# A helical minibinder at the surface of an Rrf2 family regulator

The starting design is an 82-residue minibinder that rests its first, third and fourth helices against a bacterial transcriptional regulator of the BadM/Rrf2 family. All structures and effects described here come from computational prediction, and none is measured.

Target sequence: MNGIFQVSEAISLALHGMGILALAGKRMRIREMAKAVEASEAHMAKVFQRLVRAGLVGSVRGPAGGFELLKKPSEISLYVVYRAIEGDLRPKSCVLGLSRCPFRECMFGDFPNRVYEEFTDHLKSRSLGELVGFEDETSGRGWIDGSQGNAQDNNHRQG

Starting design: SPDILDQVSDEERDALYDMLEALDDDDEARIEEIVRAGDPRLLERYLQFQIIIAEAEDDDGAETLRDLRRLHRIVRRLIREQ

Folding the sequences together gives this model.
Amino acid sequence: MNGIFQVSEAISLALHGMGILALAGKRMRIREMAKAVEASEAHMAKVFQRLVRAGLVGSVRGPAGGFELLKKPSEISLYVVYRAIEGDLRPKSCVLGLSRCPFRECMFGDFPNRVYEEFTDHLKSRSLGELVGFEDETSGRGWIDGSQGNAQDNNHRQG
Amino acid sequence: SPDILDQVSDEERDALYDMLEALDDDDEARIEEIVRAGDPRLLERYLQFQIIIAEAEDDDGAETLRDLRRLHRIVRRLIREQ
């Protein structure tokens, strides 16, 4: 059985690419991010195209160009990144992919829904700010300094 | 072919991103503009390399592979027209 919820390669690239971008604290090229997660540059480009459309990432052309976060890492939940790729998370009607279930009740019961809820709750409870720590957000970098903020509270607890 | 990744620069990588965006917008005229402004033969080899990678890896890559193949056909056509 391939997954009870959708954790596609595109979602993996989005989450890890955004995490790397947040850790860098500066504008990065697709090549650099793709190399870090061992992905094709083309697939990463398609993923970042979606992230740009979602308003999470900005794109700058030219020799000093690349991609940069448009919000502080602490303001970007993992759920927002997931949703930018997959849309609202919905439990599948059938884990096995049947168009019409032959059974009166699902043999998995409510387990697939509980897994989706636990996964979704986890994504909502975490932000990219937790990857970079409080000090990196407050010190800012080029792309972040278009947004100079303090890490207001990367849901936070130091440490 | 020799190390294509050593031969491409940020210009070819920016071009790939822009062509994928234009393809999603169904804007072939923009794609042709991007190709003609750059190095069409280098772009063709770069696209071929990306296609090979995409073919080797992934069931999630079908849309990406389809788009790369479309772009590759466009670039080959433009090279022939020169």
């Amino acid at each position: 059985m391939n997954g009870i919820f959708q954790v596609s390669e595109a979602i993996s690239l989005a989450l890890h690419g955004m995490g790397i971008l947040a850790l860098a604290g500066k504008r990065m090229r697709i090549r650099e991010m793709a190399k870090a997660v061992e992905a094709s540059e083309a697939h990463m480009a398609k993923v970042f195209q979606r992230l740009v459309r979602a308003g999470l990432v900005g794109s700058v052309r030219g020799p000093a160009g690349g991609f940069e976060l448009l919000k502080k890492p602490s303001e970007i939940s993992l759920y927002v990144v997931y949703r930018a790729i997959e849309g609202d998370l919905r439990p599948k009607s059938c884990v096995l992919g049947l168009s019409r279930c032959p059974f009166r009740e699902c043999m998995f019961g409510d387990f697939p829904n509980r897994v989706y809820e636990e996964f979704t709750d986890h994504l909502k409870s975490r932000s990219l700010g937790e990857l970079v720590g409080f000090e990196d957000e407050t010190s800012g970098r080029g792309w972040i300094d278009g947004s100079q903020g303090n890490a207001q509270d990367n849901n936070h607890r130091q440490g | 072919s020799p190390d294509i990744l050593d031969q491409v620069s940020d210009e070819e990588r920016d071009a790939l991103y822009d062509m994928l965006e234009a393809l999603d917008d169904d804007d072939e005229a923009r794609i042709e503009e991007i190709v003609r402004a750059g190095d069409p033969r280098l772009l063709e080899r770069y696209l071929q390399f990306q296609i090979i990678i995409a073919e080797a890896e992934d069931d999630d890559g079908a849309e990406t592979l389809r788009d790369l193949r479309r772009l590759h056909r466009i670039v080959r056509r433009l090279i022939r027209e020169q």

The target helix bearing Ala42, His43, Ala45 and Lys46 lies at the centre of the interface. Binder residues Leu16, Gln50, Thr64 and Leu68 gather around its Ala42, while binder Glu63 and Asp67 pair with its Lys46. The binder's first helix also reaches across to target Arg29, Arg31, Arg61 and Phe67.

## Along the central target helix

The first variant carries L20P, and its predicted affinity is down. In the starting design, binder Leu20 lies against target Lys46; with proline, the binder cannot be placed reliably on the target. Proline lacks a backbone amide hydrogen and probably disturbs the first helix. The starting design remains the parent sequence, the one on which the next variant is built.

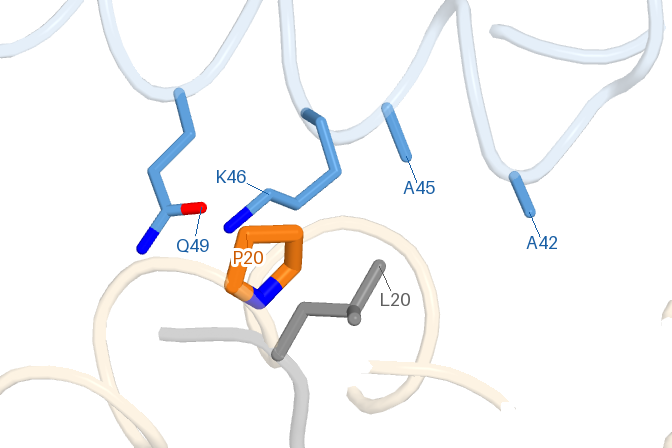
L20P overlaid on the parent pose near target Ala42, Ala45, Lys46 and Gln49, with the old side chain gray, the new one orange and target residues blue. These views use one predicted model apiece and draw its polar contacts as dashes; a bond that most other predictions lack is treated as absent in the text.

Put simply, T64V is predicted to make this binder hold the target far more tightly. From the fourth helix, valine touches the same target residues as threonine: Ala42, His43 and Lys46. Replacing a hydroxyl with a methyl preserves the branched shape and plausibly lowers the cost of shedding water there. Target Lys46 also gains a salt bridge to binder Asp24 and loses contact with binder Leu20. T64V enters the parent sequence.

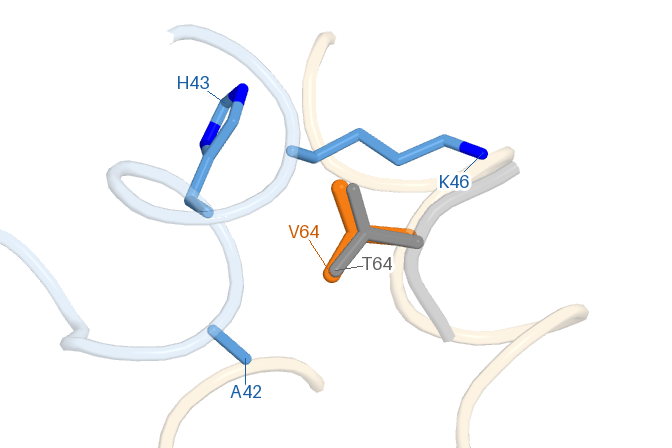
T64V beside target Ala42, His43 and Lys46.

When I53A is put into the third helix, predicted affinity for the target rises. Isoleucine rests against target Ser40, whereas alanine only grazes it. However, binder Glu57, in the following loop, now hydrogen-bonds to target Ser40 and His43, and binder Leu20 regains target Lys46. The smaller side chain may let its neighbours settle closer. I53A is carried forward with T64V.

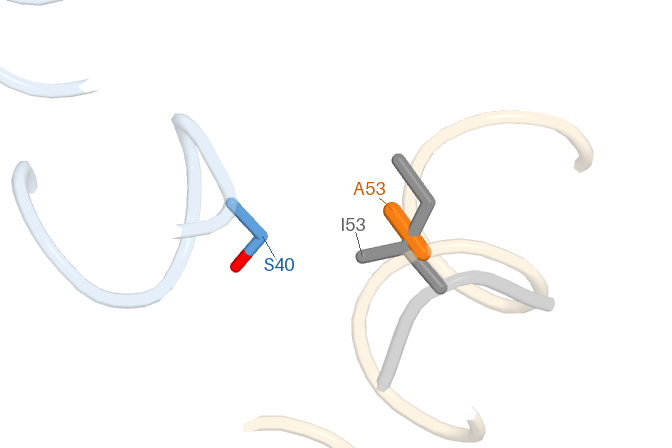
I53A beside target Ser40.

I31V and Q50M together give what is likely a poorer binder than the parent sequence, according to the prediction. Binder position 31, in the second helix, has no lasting target contact with either side chain. Binder Gln50 hydrogen-bonds to the backbone of target Glu41 and Ala42, which methionine merely brushes, and the bond from binder Glu57 to target His43 also disappears. Loss of the amide is the likelier cause, although this pair cannot establish it. Neither mutation is kept.

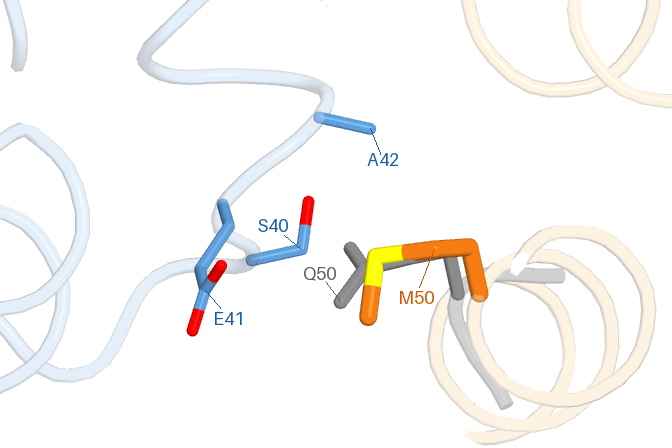
Q50M beside target Ser40, Glu41 and Ala42.

## The Arg61 loop and the patch around Ala42 of the target

Introduce D14E and the result is a decline in modelled binding. This first-helix position keeps its contact with target Arg61, and the longer glutamate adds a hydrogen bond to the backbone of target Gly62. Meanwhile, binder Tyr17 trades its packing against target Gln49 and Phe67 for Ile30, and binder Asp10 stops packing against target Arg29. The new bond apparently does not repay these rearrangements, so Asp14 stays.

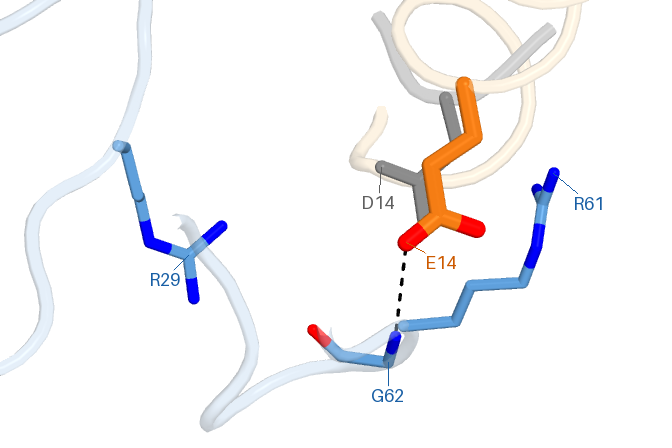
D14E beside target Arg29, Arg61 and Gly62.

The predicted effect of L16Q with E57M, judged against the parent sequence, is a large reduction in binding. Binder Leu16 sits against target Ala42, which glutamine scarcely reaches. Binder Met57 lies along target Ala39 and Ser40 but lacks the glutamate's hydrogen bonds to Ser40 and His43. Binder Asp14 and Gln50 also lose their packing against target Arg61 and Ala42, respectively. A polar amide may suit the target's alanine poorly, but the two mutations cannot be separated here, and both are dropped.

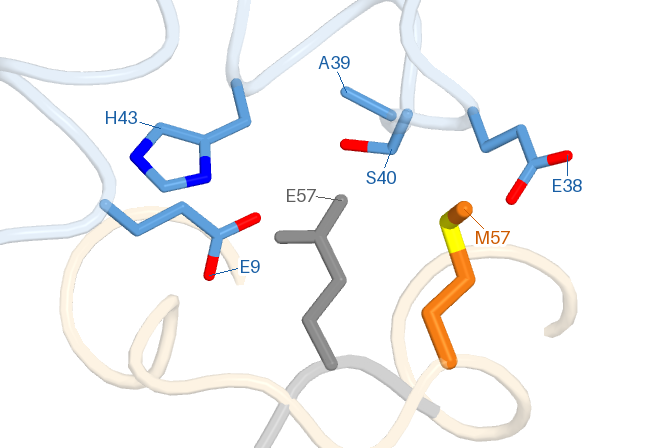
E57M beside target Glu9, Glu38, Ala39, Ser40 and His43.

For Q50L alone, predicted affinity is down. Leucine cannot reproduce the glutamine's hydrogen bonds to the backbone of target Glu41 and Ala42, and it only skims Ala42. Binder Leu16 loses that alanine too, and binder Glu57 loses its bonds to target Ser40. Together with the methionine variant, this suggests that the backbone at the start of the target helix needs a polar partner. Gln50 is retained.

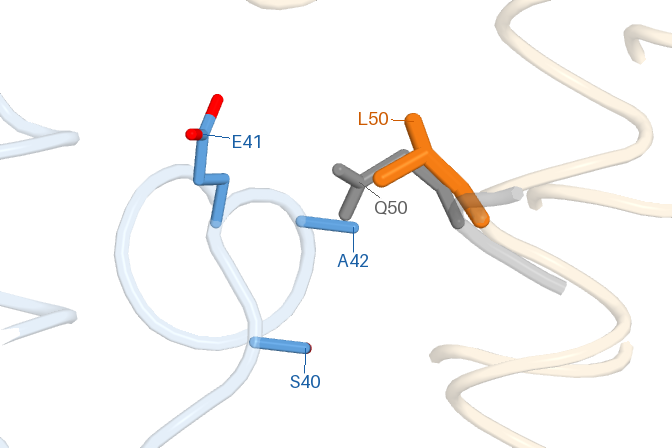
Q50L beside target Ser40, Glu41 and Ala42.

In short, L5N with D18E is expected to loosen the binder's hold. In the binder's opening loop, Leu5 is marginally in contact with target Glu41, as asparagine is with Glu41 and Arg31. Binder Glu18 preserves the aspartate's salt bridge to target Arg61 and adds packing there. However, binder Asp14 loses its contact with that arginine, and binder Asp10 loses its salt bridge to target Arg31. These losses may explain the result, though neither mutation can be singled out. The parent sequence stands.

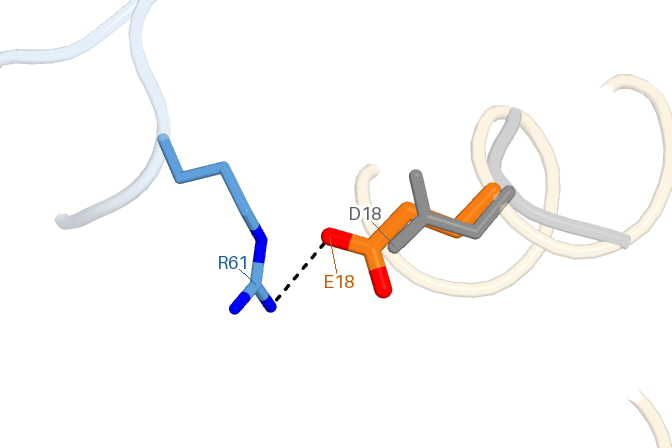
D18E beside target Arg61.

## The target surface around Ala45 and Phe67

When Y17R and Q50L go into the binder together, computed affinity falls steeply, and no dependable bound arrangement emerges. In the parent sequence, binder Tyr17 covers target Ala45, Gln49 and Phe67, while binder Gln50 bonds to the target backbone. Q50L alone does less harm, so arginine probably adds to the damage by bringing a charge to a largely nonpolar patch. Both mutations are discarded.

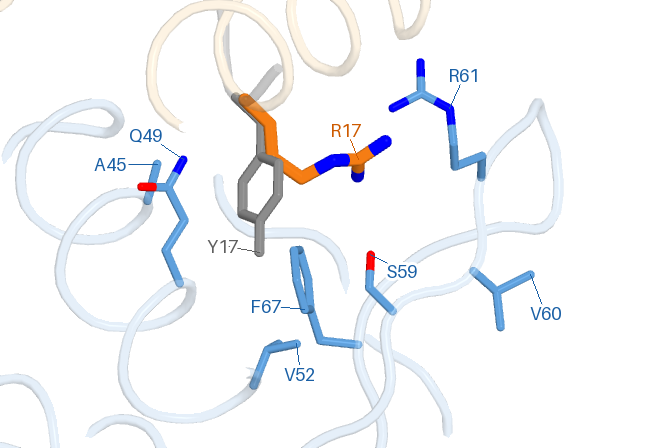
Y17R overlaid on the parent pose near target Ala45, Gln49, Val52, Arg61 and Phe67.

D10Y and R13F in the first helix give a binder predicted to be better than the parent sequence. Binder Asp10 gives up salt bridges to target Arg29 and Arg31, and the tyrosine lies against Arg29, Gly62 and Pro63. Binder Arg13 pairs with target Glu41 but sits near the like charge of Arg31; phenylalanine instead nestles against target Ile30, Ala45 and Phe67. Binder Leu5 gains packing and a backbone hydrogen bond with target Arg31, and binder Gln50 now packs against target Glu41. Nonpolar burial and relief of repulsion appear to outweigh the lost salt bridges, though each mutation's share is unknown. Both join the parent sequence.

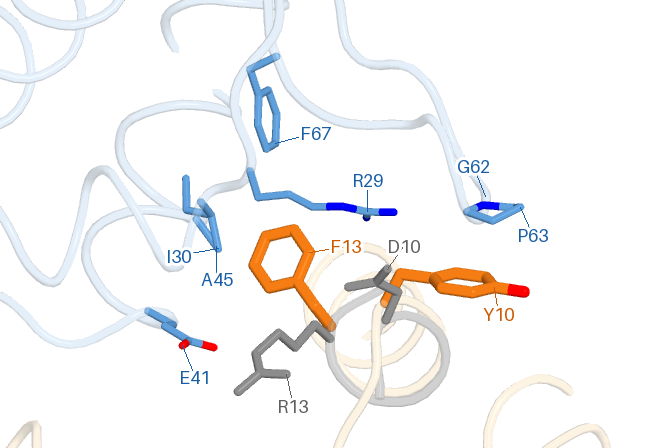
R13F and D10Y beside target Arg29, Ile30, Glu41, Ala45, Gly62, Pro63 and Phe67.

## Partners of target residues Ser40 to Lys46

Introduce E57I and there is no real shift in predicted binding. The binder's glutamate hydrogen-bonds to target Ser40 and His43 but lies near the like charge of Glu9, whereas isoleucine simply contacts target Ala39. Binder Asp58 takes over the bonds to Ser40 and the packing against His43, which may compensate, while binder Leu5 loses its packing against target Arg31. The parent sequence keeps Glu57.

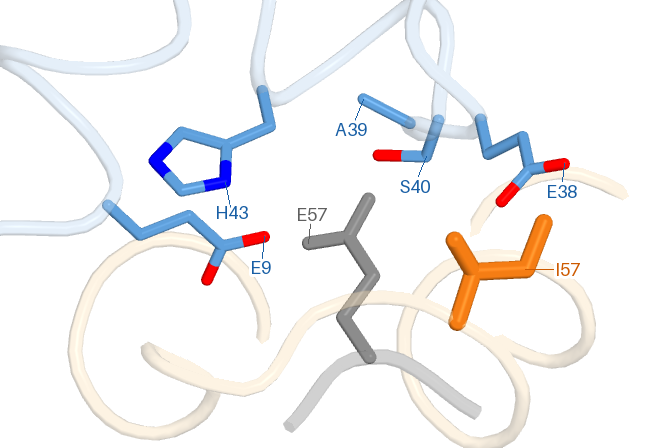
E57I beside target Glu9, Glu38, Ala39, Ser40 and His43.

The computed effect of D67G on binding is a large reduction relative to the parent sequence. Glycine removes the aspartate's salt bridge to target Lys46, the binder shifts on the target, and binder Glu63 loses its bridge to the same lysine. Asp67 seems to hold the fourth helix in register, and glycine may also loosen the helix itself. The mutation is not adopted.

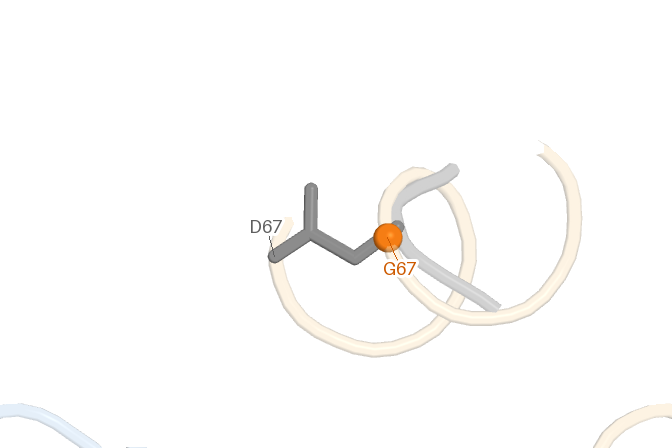
D67G with the parent binder overlaid on the new pose and no target residue near enough to draw.

For E57Q, predicted affinity is essentially flat. Glutamine removes the charge near target Glu9 but makes only glancing contact with Ser40, His43 and their neighbours, and binder Gln50 loses its packing against target Glu41. Reduced repulsion may offset the missing hydrogen bonds, a reading that also fits the isoleucine variant. The parent sequence is unchanged.

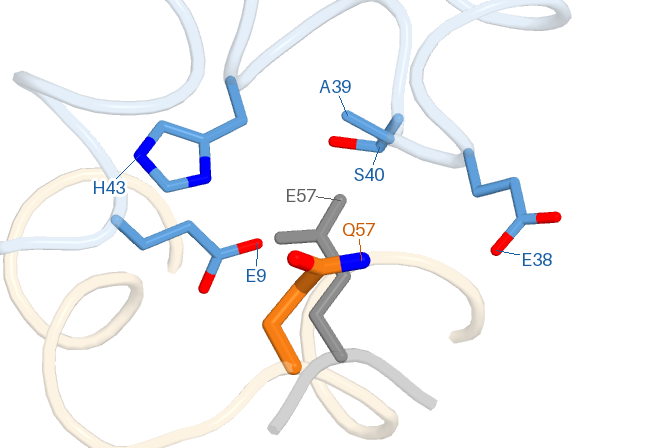
E57Q beside target Glu9, Glu38, Ala39, Ser40 and His43.

Put simply, V8L with F13Y is predicted to make the binder stick less tightly. In the binder's opening loop, Val8 grazes target Arg31, and leucine finds no stable partner. Binder Tyr13 keeps the phenylalanine's contacts with target Ile30 and Ala45 but loses Phe67. Binder Leu5, Tyr10 and Gln50 also lose packing against target Arg31, Arg29 and Glu41, respectively. The added hydroxyl may fit the nonpolar patch poorly, although V8L could contribute. Neither is carried forward.

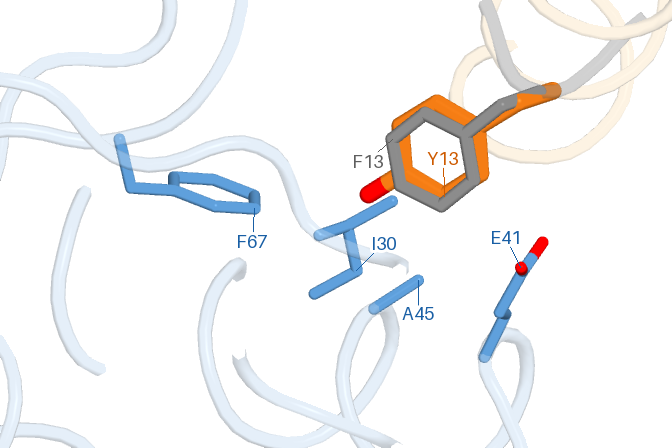
F13Y beside target Ile30, Glu41, Ala45 and Phe67.

When L68E is put into the fourth helix, predicted affinity falls sharply. Binder Leu68 helps enclose target Ala42, whereas the glutamate variant has no trustworthy placement from which to read contacts. Burying a carboxylate against a methyl group would be costly, which is a plausible explanation. Leu68 stays.

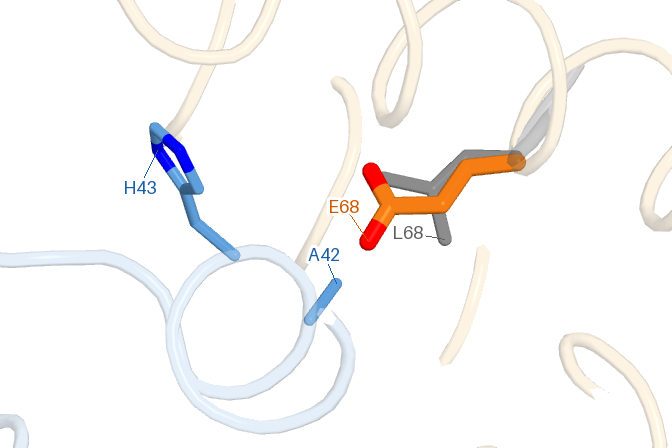
L68E overlaid on the parent pose near target Ala42 and His43.

## What the target asks of a binder

The best design combines D10Y, R13F, I53A and T64V. It is predicted to bind far better than the starting design, and its interface is modelled with confidence.

Final design: SPDILDQVSYEEFDALYDMLEALDDDDEARIEEIVRAGDPRLLERYLQFQIIAAEAEDDDGAEVLRDLRRLHRIVRRLIREQ

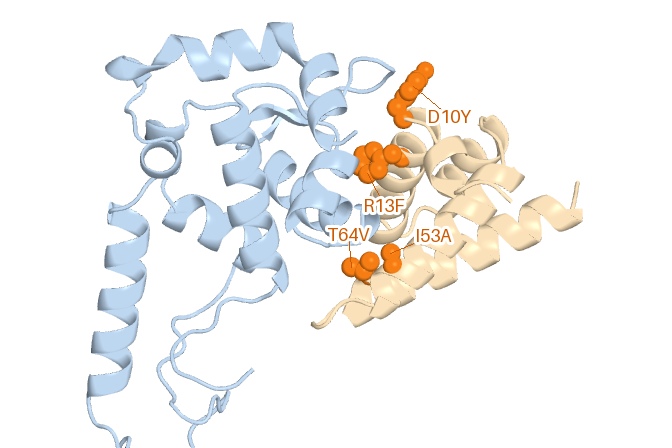
The final complex, with the target pale blue, the binder pale orange and the side chains changed by D10Y, R13F, I53A and T64V as orange spheres.

The predictions favor a nonpolar enclosure of target Ala42, built from binder Leu16, Val64 and Leu68, with a small residue at binder position 53 facing target Ser40. Along the first helix they favor aromatic rings: Phe13 and Tyr17 over target Ala45 and Phe67, and Tyr10 against target Arg29, Gly62 and Pro63. The evidence for these rings and for Leu16 comes from paired mutations.

Two polar anchors are also favored: the amide of binder Gln50 on the backbone of target Glu41 and Ala42, and the carboxylate of binder Asp67 on target Lys46. Binder position 57 is more permissive, accepting glutamate, glutamine or isoleucine about equally. The predictions argue against proline at binder position 20, glycine at 67, a longer acid at 14, a nonpolar side chain at 50, and added charge or polarity on the nonpolar patches around target Ala42 and Phe67.